# A nanobody against Thorarchaeota profilin

The target was profilin from a Thorarchaeota archaeon.

Target sequence: MESAIDNAWKALYFNNSKFQAFAVSAGSKIIWQTSNWNLVNGIEEIDHSMRSGADISLDGTEYGTVIREKHRYAGTAPDGKGHLLMAQIVGDTWVIAWVEESAIPALALVDLEMAAIGLKGAV

Starting nanobody, numbered sequentially along the chain: QVQLQESGGGLVQAGGSLRLSCAASGRTSGTDAMGWFRQAPGKEREFVAAIFWIGSITNYADSVKGRFTISRDNAKNTVYLQMNSLKPEDTAVYYCAAKETDPYGINTIYWGQGTQVTVSS

Folding the sequences together gives this model.
């Protein structure tokens, strides 16, 4: 499982190196995260925000919604603090990623969705 | 458009070594990374290694770290994959990939035809 997720992350990064951090969640639990990103303390709030429709706040940064749908999300932080992206894998499992400011959120979200598709059956 | 030509595949005994080459030609000015993926029978294509032009940063799949080395010859638009300590589980078709980012920020991956690597026990 962790080997398949790590491979998907490296393939995603090859396709779009503006991705800087990556994680997989199930409900309020982090299954896997890159070493440069600790979502353990924030994932419960993210999960609640996705279910309620509330704005996502993470590590003191509030993300303004660009795309919010049942199966995917993109939000942009102020002051050049990048973008938060999420795509559903299956059920309550999601990929969660952060991309640098210069990324186009809607295009990066498509790349993230392709990674989510590749993880079907592995999580 | 980028065209990729792989070479160096073949049959090798376990513990042996092979060196794959991938020569890029055509309009290569937009290419900012190259890498290798592989596909074994009955499995999905998986990432193996990449090298990025910026910082000459390299990434490796965990299964090949310490055994495989990716390198680049800028003068020839060529990347290499040195494969050492080969195992039967490395048997696959190896595909070269080149990533291009256009001025609008759209990423395109160009693929080679693939070269077979077979590692016998």

All structures and outcomes described here were computed predictions, not measurements.

The first mutant carried two changes in the binder's CDR3 loop: K to R at position 99 and G to W at position 105. K99 had rested against target F14, while G105 had no steady partner. The mutant came out ahead in the prediction and became the running best. R99 still lay against F14 and added hydrogen bonds to its backbone and to target S17. Binder W105 met target I104, and binder I106 reached target L107. Arginine's branched set of hydrogen-bond donors and the added nonpolar contact may both have helped.

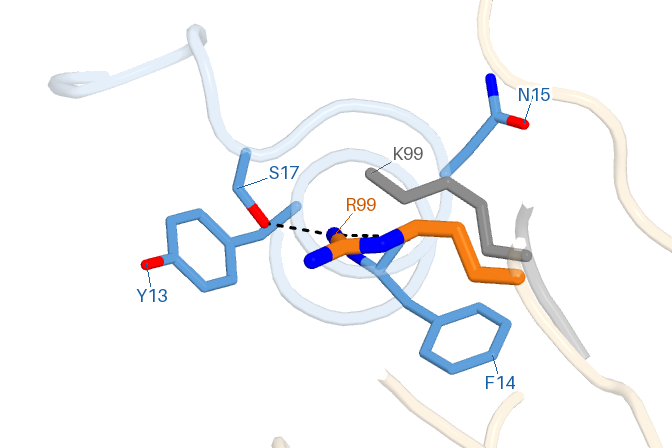
K to R at position 99 beside target Y13, F14, N15 and S17, with the old side chain gray, the new one orange and the target's residues blue. Dashes in these pictures mark polar contacts in a single prediction; some don't hold up in repeat predictions, and the text doesn't count them.

Next came A to M at position 50, F to L at position 52 and A to V at position 97. All three original residues had touched target F14, and F52 also touched target Y13. The changes were predicted to destabilize the complex severely, leaving no reliable binding arrangement. Larger residues in place of the alanines may have crowded the F14 ring.

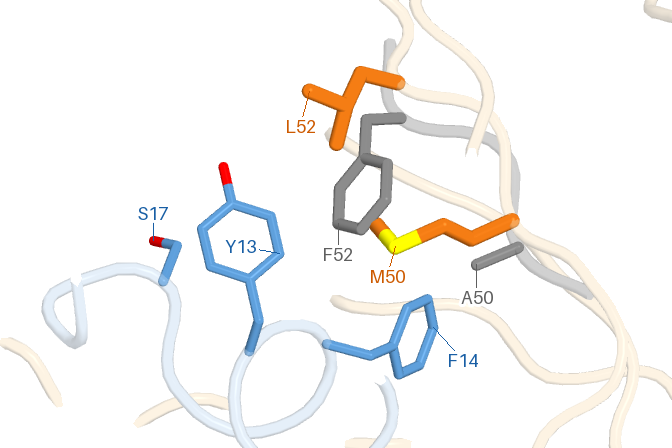
A to M at position 50 and F to L at position 52, with target Y13, F14 and S17.

The third mutant combined A to P at position 33, M to W at position 34 and R to H at position 99. A33 had lain against target F14, M34 had grazed it, and R99 had bonded to target F14 and S17. This design fell far behind in the prediction. P33 kept its contact, but H99 engaged target N15 instead, and binder F52, I106 and N107 lost contacts with target F14, L107 and N15, respectively. Histidine was probably too short to replace arginine, though the other changes may have contributed.

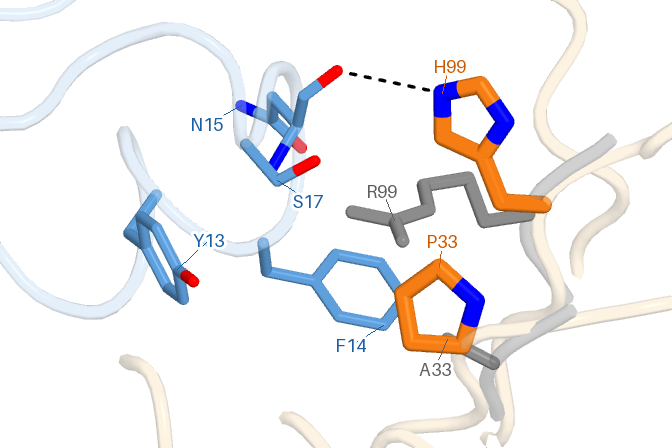
R to H at position 99 and A to P at position 33, with target Y13, F14, N15 and S17.

S to D at position 56 was then paired with N to T at position 107. S56 had made no lasting contact, while N107 had hydrogen-bonded to the backbone of target N15. The prediction was essentially unchanged, and the running best stood. D56 found no partner and T107 only brushed N15, suggesting that this bond was dispensable.

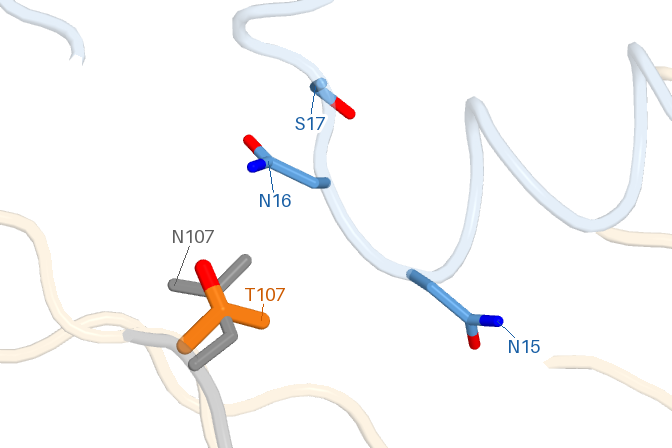
N to T at position 107, with target N15, N16 and S17.

The fifth mutant had G to F at position 35, F to L at position 52 and I to N at position 106. G35 had just reached target F14, F52 had lain against target Y13 and F14, and I106 had met target L107. It came out far behind in the prediction, with no dependable placement on the target. A ring at position 35 may have taken space that F14 needed, while the other changes reduced nonpolar surface.

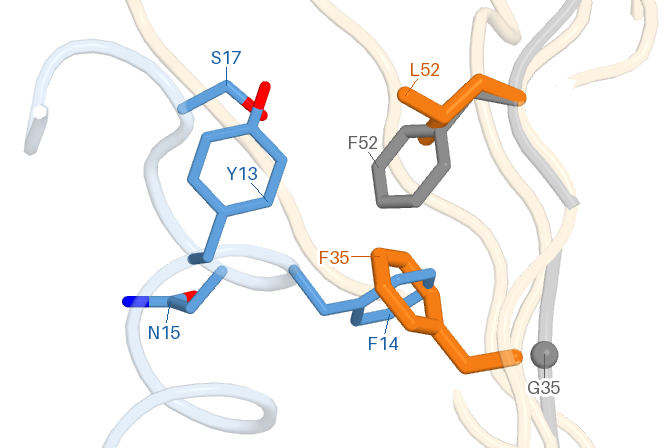
F to L at position 52 and G to F at position 35, overlaid on the earlier complex with target Y13, F14, N15 and S17.

Another mutant joined G to H at position 35, N to D at position 107 and I to A at position 109. G35 had bordered target F14, I109 had pressed against it, and N107 had bonded to target N15. Strong destabilization was predicted, and the binder's position became uncertain. Plausibly, histidine crowded F14 while alanine withdrew support from it. The new negative charge could also have mattered.

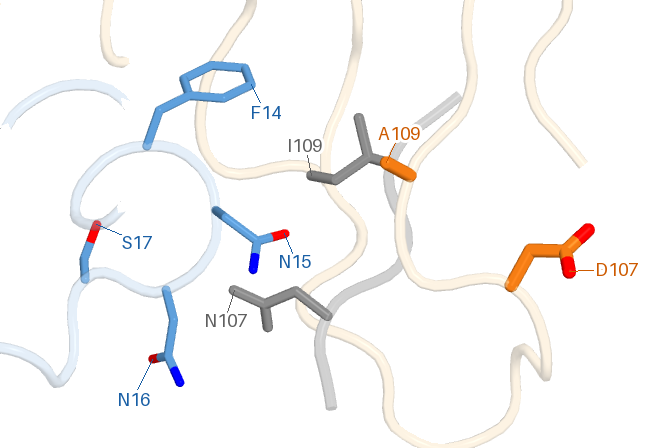
N to D at position 107 and I to A at position 109, overlaid on the earlier complex with target F14, N15, N16 and S17.

The seventh mutant carried G to W at position 35, at the edge of target F14, and F to T at position 52, where the ring had touched target Y13 and F14. The prediction put it far behind and offered no trustworthy complex. Added bulk at one site and lost aromatic contact at the other were both likely causes.

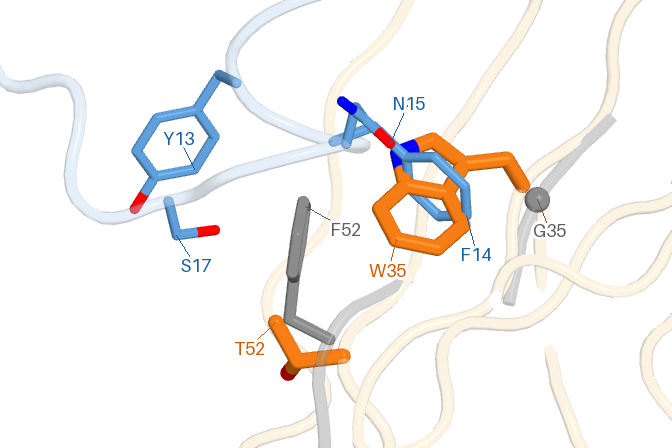
F to T at position 52 and G to W at position 35, overlaid on the earlier complex with target Y13, F14, N15 and S17.

N to S at position 59 and R to S at position 99 followed. N59 had only skimmed target Y13, whereas R99 had held target F14 and S17. The pair was predicted to destabilize the complex greatly, and no clear binding mode emerged. Losing arginine seemed the likelier cause, since serine could not span the same contacts.

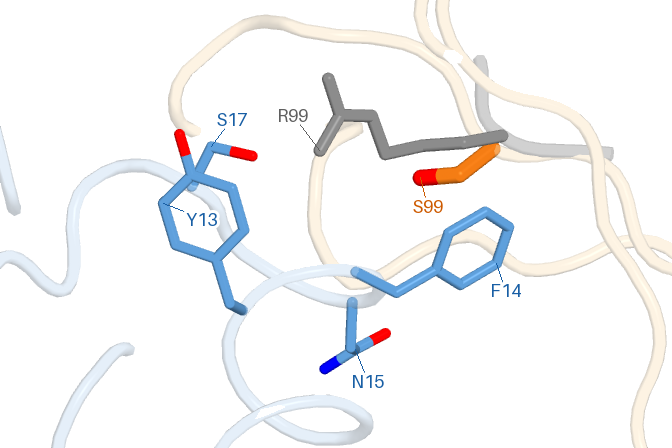
R to S at position 99, overlaid on the earlier complex with target Y13, F14, N15 and S17.

The ninth mutant combined T to V at position 31, F to Y at position 52 and I to T at position 57. Of the old residues, only F52 had steady partners, target Y13 and F14. The changes were predicted to stabilize the complex, and all three entered the running best. Y52 preserved the ring contacts and added a hydrogen bond to the F14 backbone, while binder N59 settled against target K10. V31 and T57 made no steady contact, so the tyrosine hydroxyl was the most plausible contributor, although it was not tested alone.

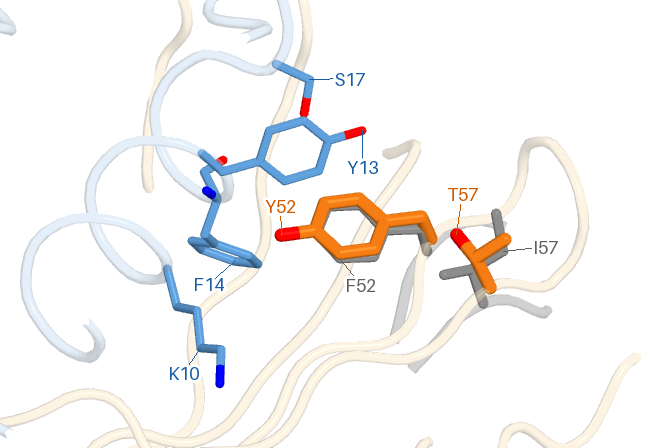
F to Y at position 52 and I to T at position 57, with target K10, Y13, F14 and S17.

Then came P to Y at position 103, W to G at position 105 and I to V at position 109. In the running best, the backbone of P103 had bonded to target K18, W105 had merely brushed target L107, and I109 had touched target F14. The mutant drew roughly level in the prediction and was not kept. Y103 had no steady partner, G105 grazed K18, and V109 stayed against F14. The tryptophan apparently added little by this stage, unless gains and losses cancelled.

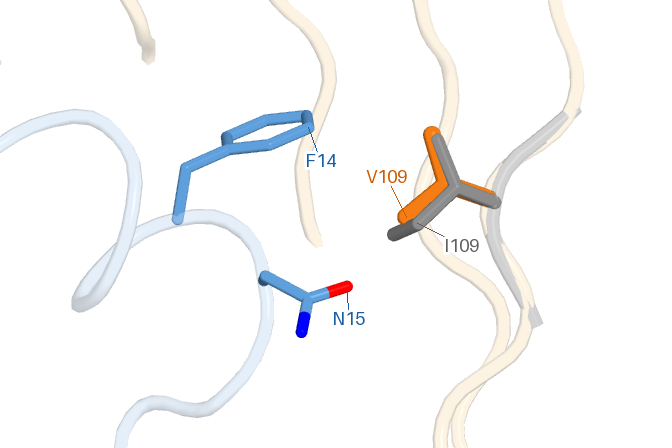
I to V at position 109, with target F14 and N15.

The eleventh mutant had M to V at position 34 and G to R at position 35, replacing two CDR1 residues that had lightly touched target F14. It trailed far behind in the prediction, without a credible docked structure. A long, charged side chain probably fitted poorly in glycine's place beside the target's ring.

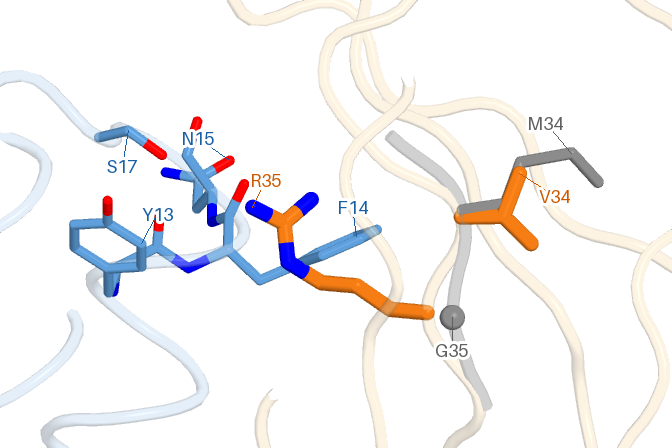
M to V at position 34 and G to R at position 35, overlaid on the earlier complex with target Y13, F14, N15 and S17.

The next changes were Y to F at position 52, A to V at position 97 and P to L at position 103. Y52 had touched target Y13 and bonded to target F14, A97 had adjoined F14, and P103 had bonded to target K18. This mutant came out behind in the prediction. F52 and V97 still touched F14, but the hydroxyl's bond was gone and L103 had no steady partner. Binder N59, R99 and I106 also lost contacts with target K10, S17 and L107, respectively. The result fitted a useful role for the hydroxyl without isolating it.

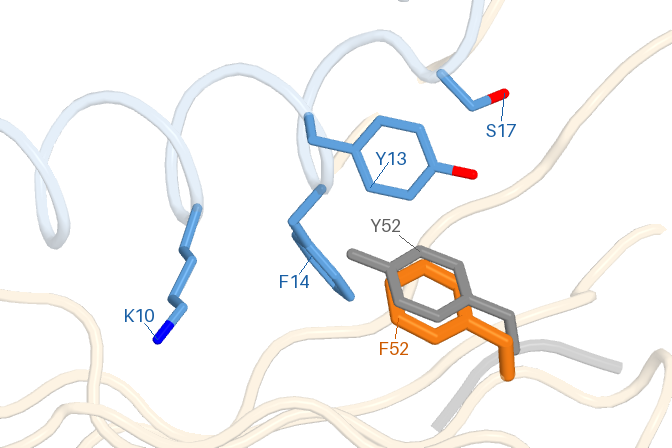
Y to F at position 52, with target K10, Y13, F14 and S17.

The thirteenth mutant carried Y to T at position 52, N to F at position 59 and R to H at position 99. Y52 and R99 had both bonded to the backbone of target F14, and N59 had leaned on target K10. A large loss of stability was predicted. F59 spread across target K10, Y13 and F14, but T52 lost contact, H99 bonded to the backbone of target N15 instead, and binder I106 left target L107. The new ring seemingly could not make up for the missing tyrosine and arginine.

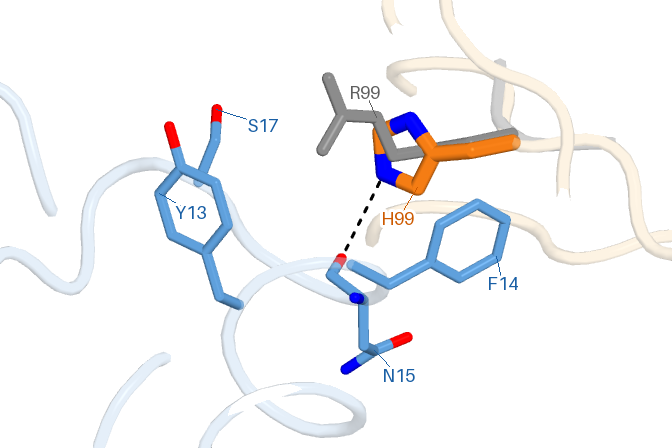
R to H at position 99, with target Y13, F14, N15 and S17.

G to Q at position 35 was tried with Y to R at position 52 and P to M at position 103. G35 had bordered target F14, Y52 had engaged target Y13 and F14, and P103 had bonded to target K18. The design ended far behind in the prediction and could not be placed reliably. Crowding at position 35 and loss of the ring at position 52 were again reasonable explanations.

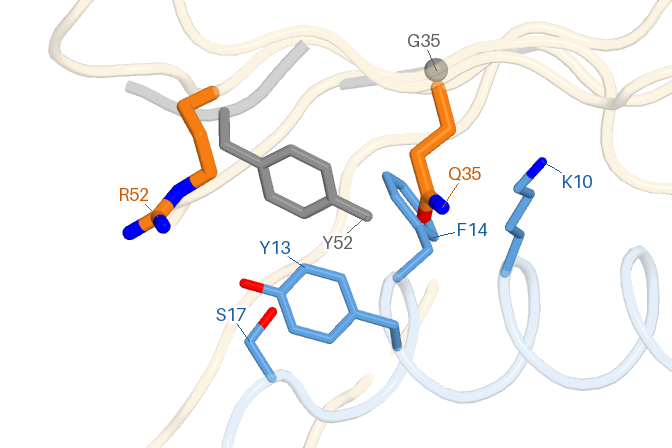
Y to R at position 52 and G to Q at position 35, overlaid on the earlier complex with target K10, Y13, F14 and S17.

The fifteenth mutant combined D to N at position 32, W to G at position 105 and I to V at position 109. D32 had lacked a steady partner, W105 had brushed target L107, and I109 had touched target F14. It came out ahead in the prediction and became the running best. V109 touched target F14 and N15, and binder R99 gained a bond to the backbone of target Y13. N32 and G105 made no steady contact, and binder I106 left L107. Two of these changes had also appeared in the level tenth mutant, so keeping P103 or removing the charge at position 32 may have mattered. The contacts did not settle which.

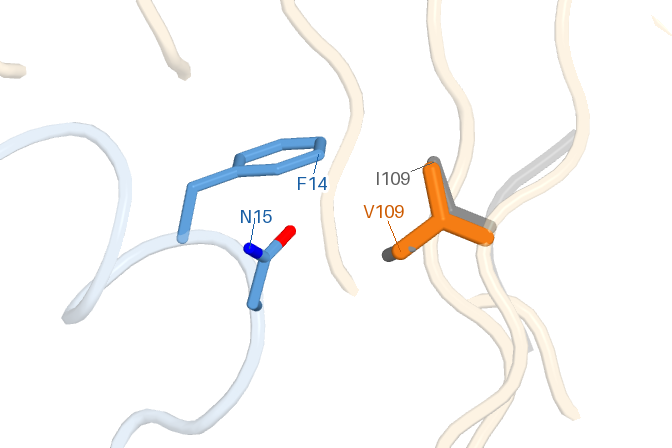
I to V at position 109, beside target F14 and N15.

This mutant was the best overall, far ahead of the starting nanobody in the prediction and with a confidently modelled interface. It carried V31, N32, Y52, T57, R99 and V109, while position 105 had returned to glycine.

Final sequence: QVQLQESGGGLVQAGGSLRLSCAASGRTSGVNAMGWFRQAPGKEREFVAAIYWIGSTTNYADSVKGRFTISRDNAKNTVYLQMNSLKPEDTAVYYCAARETDPYGINTVYWGQGTQVTVSS

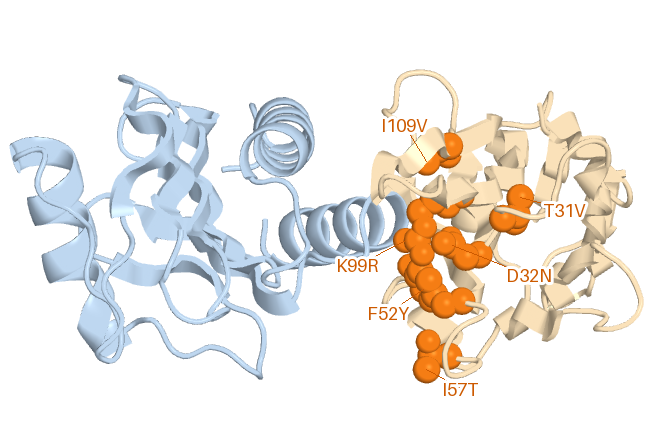
The whole final complex, with the target pale blue, the binder pale orange and the side chains that differ from the start as orange spheres.

The predictions favored a binder that enclosed target F14, using small residues at A33, G35, A50 and A97, aromatic rings at positions 37 and 52, and valine or isoleucine at position 109. They preferred tyrosine at position 52 and arginine at position 99, each of which combined packing with hydrogen bonding to the target's backbone. Binder framework residues F47, Y60 and D62 held the target helix around N7, K10 and A11, but were never varied. The changes to avoid were a bulky residue at position 35, a nonaromatic one at position 52 and a shorter one at position 99. Every mutant with one of these fell far behind in the prediction, although each also carried other changes.